Engineer: The target is thioredoxin from Ignavibacteriota. The site spans helices, strands and loops, and the binder is an antibody Fv.

Target sequence: MKLTAIKDSEFEREVLNAGGLVIANLWAPWSRPSRIALSILEQIGDRHAADLKIVTVNVDKNEKTAKDFGVNKIPTLLFFEGGKLVDRAHGISSLKYLEARINLLISAPASPAMIPQFQSP

Starting design: VH: EVKLQESGPSLVKPSQTLSLTCSVTGDSVKFWSWSWIRQFPGNRLEYMGFVLYDGSTNYNPSLKSRISITRDTSKNQYYLDLNSVTTEDTAVYYCANDPGPYWGQGTTVTVSS VL: DIELTQSPATLSVTPGNSVSISCRASQSLYFFEDIYMLFWYQQKSHESPRLLIKYATTLESGIPSRFSGSGSGTDFTLSINSVETEDLAVYFCQQDLLYDVTFGGGTKLEIK

Predicted complex (target, then binder):
């Protein structure tokens, strides 16, 4: 599965207005750690294509997203559920634990106990 | 400005361990990736390996039984150890922050009896 | 391993003429988006390599505009328009996708 590259102008549509779990990967071609992380995310995307949307943001070309979320080191992953930032992860070693966390988030049941009774605006 | 400088012996006997130091200024070895590259007589370049900011390493398969790349973040240095050298290890050794532009000046190491 | 084959091995040129150096990879150097992890270096006698071109086509800061890079996939070219005597050097391509970093065999540019 190829990851979807997005521009700053597309972030709201592709991440904030998307349903479900979205991971935004902030990277740059001059950073080998961020290139390694991107390669790992391609493998994760292949395994979880039905449950997970992964987008990438090249921070050399898209400075606004990094600024808006206070990202000053790469790689950085931003986790969104229903358009809300719920977690972030830095560095390569965190991607080993990332798959474990993704699996927990994907396998979280939508049980009656987890569906809010007050979901009206 | 990032600067890299190699240091170590210029002459090593066969079967010994070649040990080199790269001193880094202008950035920290706690970030990015840091590599060793060597150039044989006749100009051929060989990428030897790198160490990442978390201490993890990756080595050229042709060297993996003999090579070790380590770092000392308190001294802002990283190191090459190449075990069991032969005359075929005679080369100019470079440290680098890859992919370029920051290369050291290079240090010539001769392996000879 | 990704092999890089440079051609020609040696190139002789009169100043003012243009030259091209080829680098062919044994597999695609595409990484992501429009980025190819192919780099060109110049090495003058008794110096360390100097980066000329990054990502196949991007001129490194401070490098004269007579140098340019082109190509995609597996086939890449370094071009020197209007060669100057100071361009006497050996030129190398490098690929650096992730873990497997390799160099081409080099092209010696001689000035007539």

Analyst: All structures and outcomes here come from computation, not experiment. Numbering runs sequentially along each chain, without an antibody scheme. Binder residues are marked heavy-chain or light-chain; all others are the target's.

Engineer: Is the light-chain F32V+L98M variant going to bind the target worse?

Analyst: Yes, it is predicted to be worse. Light-chain Phe32 rests against Leu3, Ala5, Trp27, Leu38 and Thr56, while the smaller valine reaches only Trp27. Light-chain Met98 keeps a backbone hydrogen bond to Arg32 but loses leucine's packing on Arg35 and Ile36. Either loss could matter.

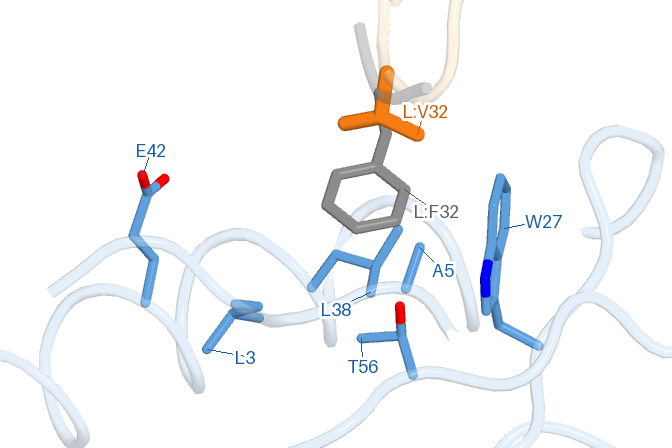
Light-chain F32V near Leu3, Trp27, Leu38 and Thr56, with the old side chain gray, the new one orange and target residues blue. Dashes in these pictures mark polar contacts in a single prediction; the discussion ignores those that don't recur across predictions.

Engineer: Would heavy-chain F50Y + light-chain F31H make a stronger or a weaker candidate?

Analyst: Much weaker, the prediction suggests. Heavy-chain Tyr50 still lies against Arg32. Light-chain His31 keeps phenylalanine's contacts with Trp27, Arg35 and Leu38, adding a hydrogen bond to the Arg35 backbone. However, light-chain Leu97 and Leu98 lose their hold on Arg35, which may contribute. Neither mutation can be singled out.

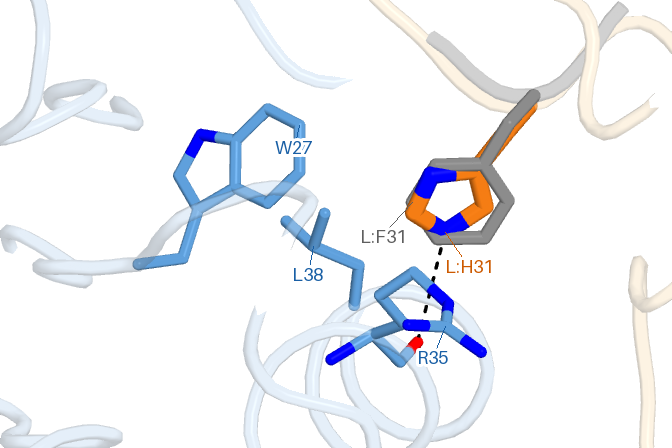
Light-chain F31H beside Trp27, Arg35 and Leu38.

Engineer: What is the expected outcome of light-chain D96F?

Analyst: Greatly diminished binding is expected. The aspartate forms salt bridges with both Arg32 and Arg35, whereas the phenylalanine cannot be placed reliably. Two neighbouring positive charges probably need an acidic partner here.

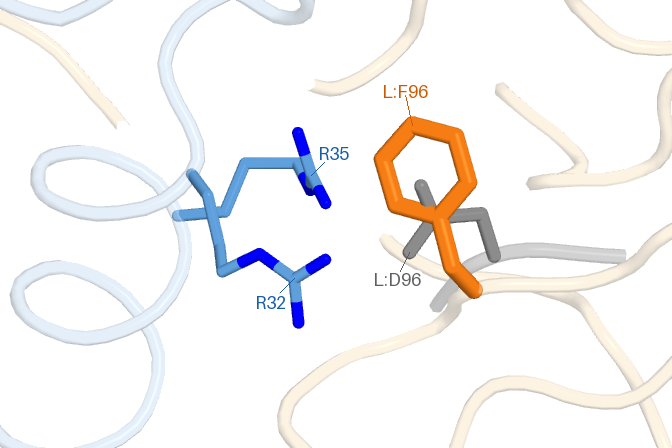
Light-chain D96F with Arg32 and Arg35.

Engineer: In short, what effect should light-chain E33D have?

Analyst: It is expected to enhance binding, and it joins the baseline. Aspartate keeps the charge on a shorter side chain. Both residues touch Ala5, so the contacts do not explain the gain.

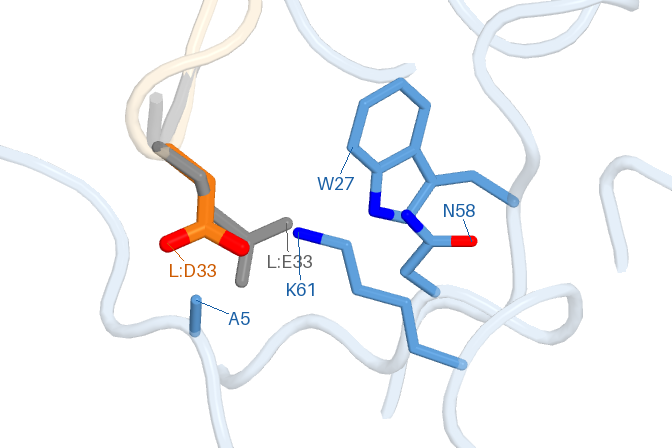
Light-chain E33D near Ala5, Trp27, Asn58 and Lys61.

Engineer: Is heavy-chain D98Q + light-chain Y55V going to bind worse?

Analyst: Yes, far worse in the prediction. Neutral heavy-chain Gln98 has a backbone hydrogen bond to Arg32 in place of the salt bridge. Light-chain Val55 still meets Pro29 but lacks tyrosine's hydrogen bond to the Trp30 backbone. Both polar losses are plausible causes.

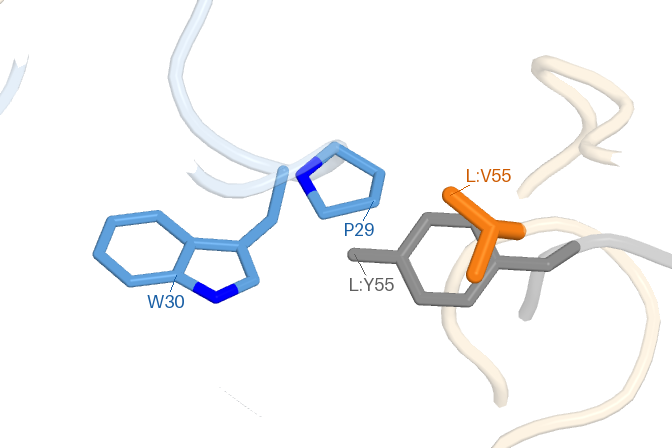
Light-chain Y55V beside Pro29 and Trp30.

Engineer: Would heavy-chain W32Q+P99A be stronger or weaker?

Analyst: Stronger, as modelled, and both mutations enter the baseline. Heavy-chain Trp32 simply leans on Trp30. Glutamine keeps that contact, reaches Pro33, and hydrogen bonds to Ser31 and the Ile74 backbone. Heavy-chain Ala99 settles against Trp30, which proline only grazes. A slim amide may suit these polar groups better than a bulky ring, though this round cannot divide the credit.

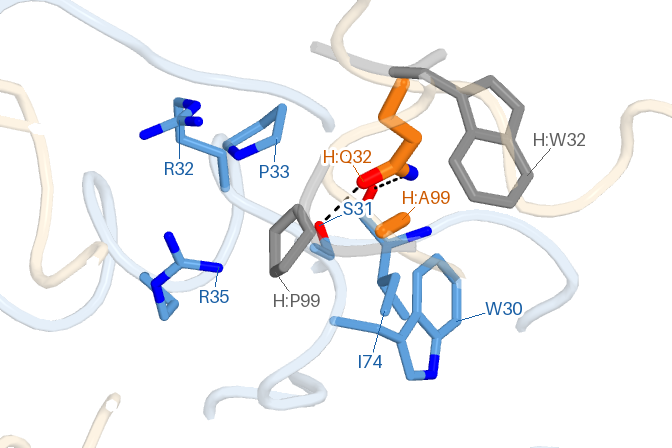
Heavy-chain W32Q+P99A around Trp30, Ser31, Pro33 and Ile74.

Engineer: What outcome is expected from light-chain F31D?

Analyst: Probably diminished binding, by the prediction. Aspartate gains a salt bridge with Arg35 but gives up the ring's packing on Trp27, Arg35 and Leu38. Light-chain Tyr55 and Leu97 also lose hydrogen bonds. The charge pair apparently cannot repay those losses.

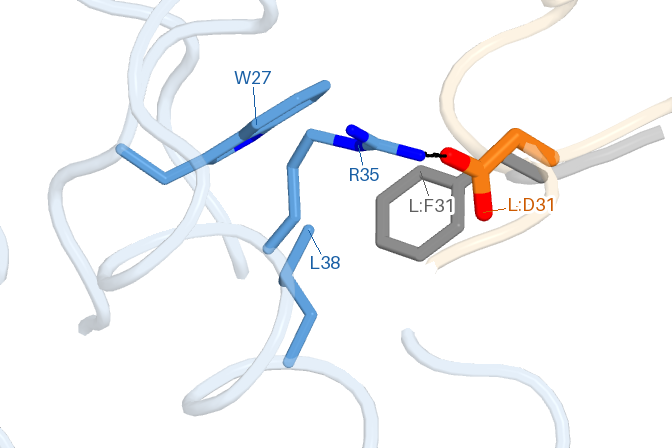
Light-chain F31D with Trp27, Arg35 and Leu38.

Engineer: Briefly, what should light-chain M37W do?

Analyst: It is expected to diminish binding sharply. Methionine touches Arg35, and tryptophan adds Trp27 and Pro29. But light-chain Ile35 loses those same two residues, and light-chain Phe31 loses Trp27. The large ring seems to crowd out its neighbours.

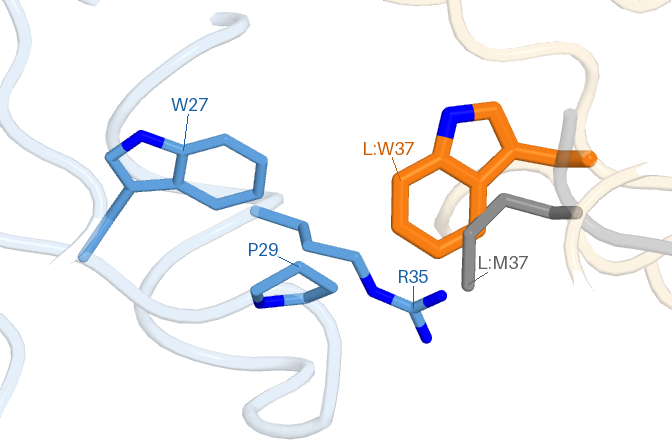
Light-chain M37W near Trp27, Pro29 and Arg35.

Engineer: Is light-chain L98Y going to bind worse?

Analyst: Yes, it is computed to be worse. Leucine fits against Arg35 and Ile36 while its backbone hydrogen bonds to Arg32. Tyrosine merely brushes Arg32, and light-chain Leu97 loses its bond to Arg35, suggesting that the ring unseats this stretch of loop.

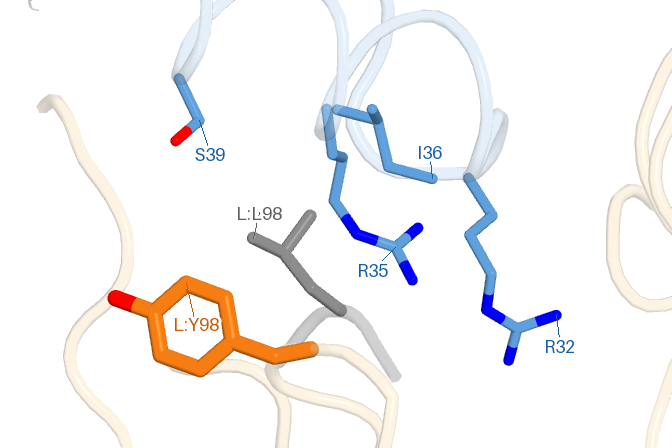
Light-chain L98Y beside Arg32, Arg35, Ile36 and Ser39.

Engineer: Would light-chain F32H be a stronger or a weaker candidate?

Analyst: Stronger, it seems from the prediction, so it joins the baseline. Histidine lets go of Ala5, retains Leu3, Trp27, Leu38 and Thr56, and adds a hydrogen bond to Thr56. Next door, light-chain Asp33 gains a salt bridge with Lys61. A polar ring probably suits a greasy patch that includes a hydroxyl.

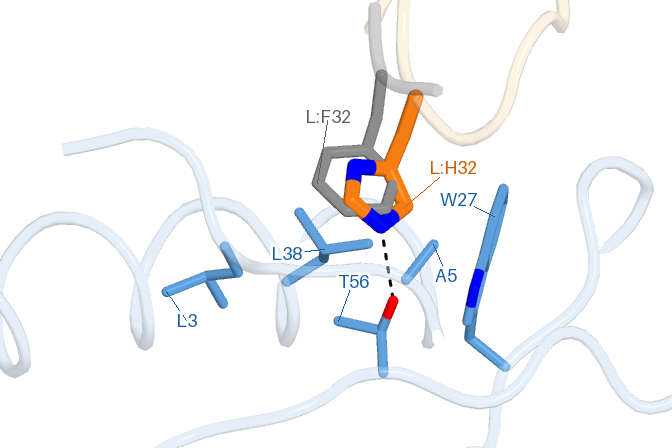
Light-chain F32H among Leu3, Ala5, Trp27, Leu38 and Thr56.

Engineer: What is the expected outcome of light-chain L97N?

Analyst: Binding is predicted to be about unchanged, and the baseline keeps leucine. Asparagine makes no lasting contact, and the backbone hydrogen bonds from this position and light-chain Asp96 to Arg35 disappear. Those bonds may therefore count for little.

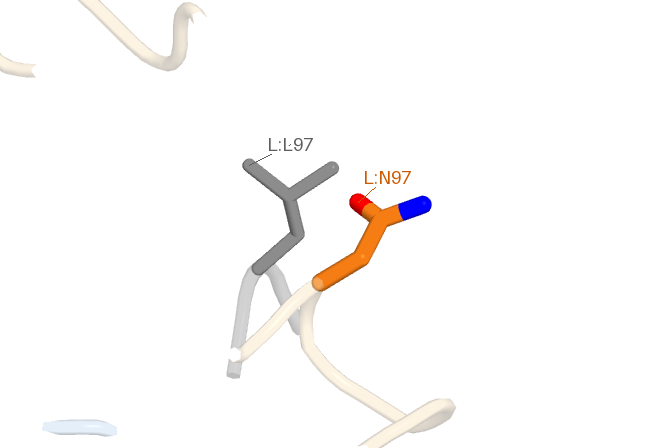
Light-chain L97N, with no target residue near enough to draw.

Engineer: What should heavy-chain S33D do?

Analyst: It is expected to have essentially no effect, so serine stays. Its hydrogen bond to Arg32 becomes a salt bridge. That arginine already pairs with heavy-chain Asp98 and light-chain Asp96, so a third acid may add little.

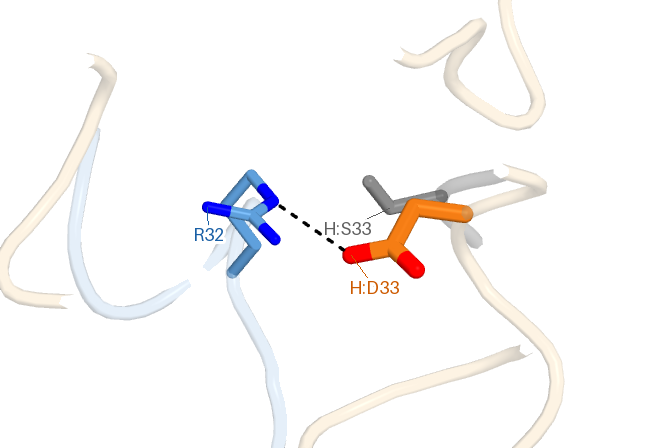
Heavy-chain S33D beside Arg32.

Engineer: Is heavy-chain S33T+F50E going to bind worse?

Analyst: Yes, far worse, as modelled. Heavy-chain Glu50 keeps phenylalanine's contact with Arg32 and adds a salt bridge, but heavy-chain Thr33 loses serine's hydrogen bond to it. Heavy-chain Gln32 also comes away from Ser31, Pro33 and Ile74. That disruption may outweigh the new charge pair, whichever mutation causes it.

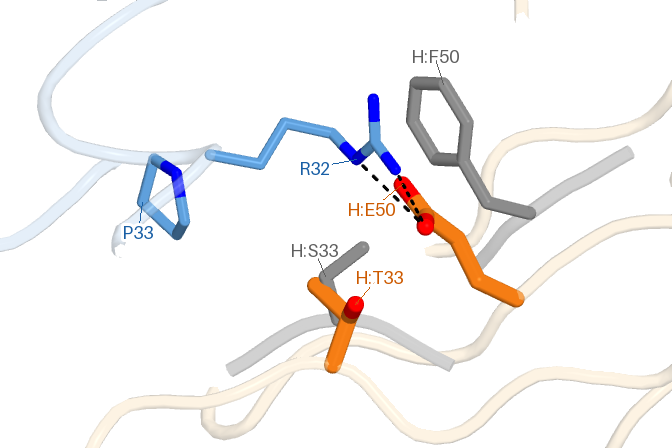
Heavy-chain S33T+F50E near Arg32 and Pro33.

Engineer: Would heavy-chain L52D + light-chain Y55T be stronger or weaker?

Analyst: Much weaker, by the prediction. Heavy-chain Leu52 only skims Arg32, Ile36 and Ile92, and aspartate there meets Pro33. Light-chain Thr55 hardly reaches Pro29 and loses the bond to the Trp30 backbone, while heavy-chain Gln32 loses Ser31 and Pro33. Removing the tyrosine may be costly, but it is not isolated here.

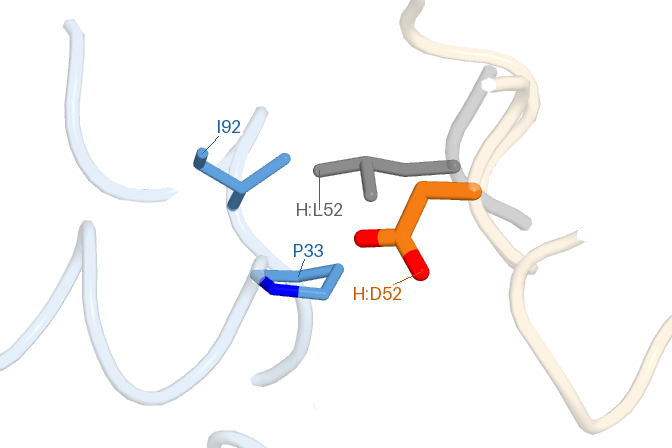
Heavy-chain L52D near Pro33 and Ile92, with the old binder laid onto the new pose.

Engineer: What outcome is expected from heavy-chain S33G+L52F?

Analyst: Diminished binding is expected. Phenylalanine rests on Pro33, where leucine has only glancing target contacts, but glycine has no hydroxyl to offer Arg32. Heavy-chain Gln32 again loses Ser31 and Pro33, and heavy-chain Lys30 leaves Trp30. Either added flexibility or added bulk could disturb that loop.

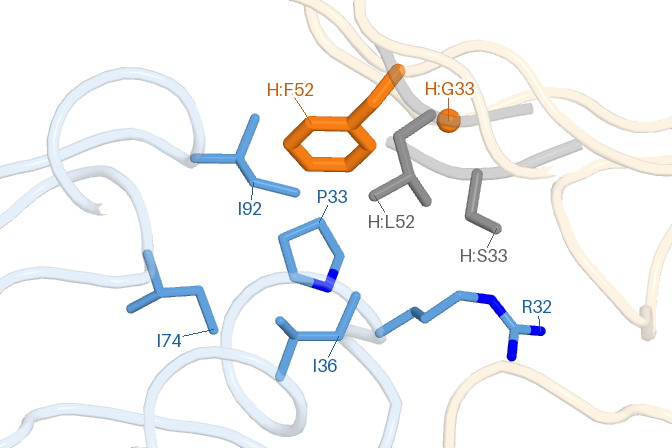
Heavy-chain S33G+L52F with Arg32, Pro33, Ile36, Ile74 and Ile92.

Engineer: Put briefly, what effect should light-chain D33W have?

Analyst: It is expected to diminish binding greatly. Tryptophan keeps Ala5 and reaches Trp27, Leu38 and Thr56, but sacrifices the salt bridge with Lys61. Light-chain His32 loses Leu3, Trp27 and Leu38, so the two rings appear to compete for one patch.

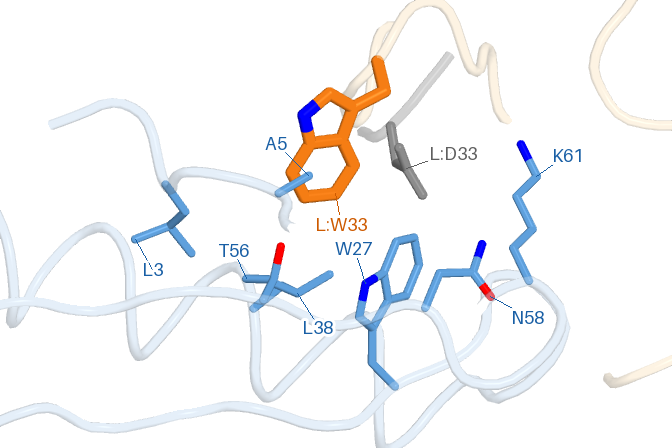
Light-chain D33W near Ala5, Trp27, Leu38, Thr56 and Lys61.

Engineer: Which design is best overall?

Analyst: The one carrying heavy-chain W32Q+P99A and light-chain F32H+E33D. It is predicted to bind far better than the start, with a confidently modelled interface.

Final design: VH: EVKLQESGPSLVKPSQTLSLTCSVTGDSVKFQSWSWIRQFPGNRLEYMGFVLYDGSTNYNPSLKSRISITRDTSKNQYYLDLNSVTTEDTAVYYCANDAGPYWGQGTTVTVSS VL: DIELTQSPATLSVTPGNSVSISCRASQSLYFHDDIYMLFWYQQKSHESPRLLIKYATTLESGIPSRFSGSGSGTDFTLSINSVETEDLAVYFCQQDLLYDVTFGGGTKLEIK

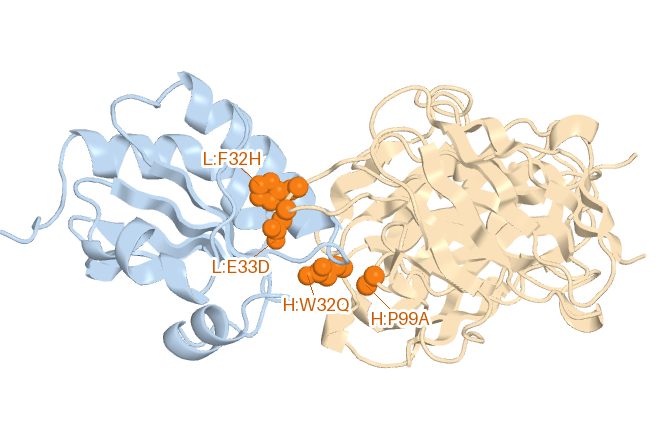
The final complex, with the target pale blue, the binder pale orange and side chains that differ from the start as orange spheres.

Engineer: What does this target want from a binder?

Analyst: The predictions favor acids at light-chain 96, facing Arg32 and Arg35, and probably heavy-chain 98, facing Arg32. Around Trp27 and Leu38, they favor light-chain Phe31 for packing and light-chain His32 as a ring that can bond to Thr56, with the short, acidic light-chain Asp33 near Lys61. Light-chain Leu98 supplies an aliphatic fit against Arg35 and Ile36.

Near Trp30, they favor an amide at heavy-chain 32, a small residue at heavy-chain 99 and tyrosine at light-chain 55, although that evidence comes only from paired mutations. They argue against tryptophan at light-chain 33 or 37, where it seems to displace neighbours, and against new salt bridges that cost existing packing or hydrogen bonds.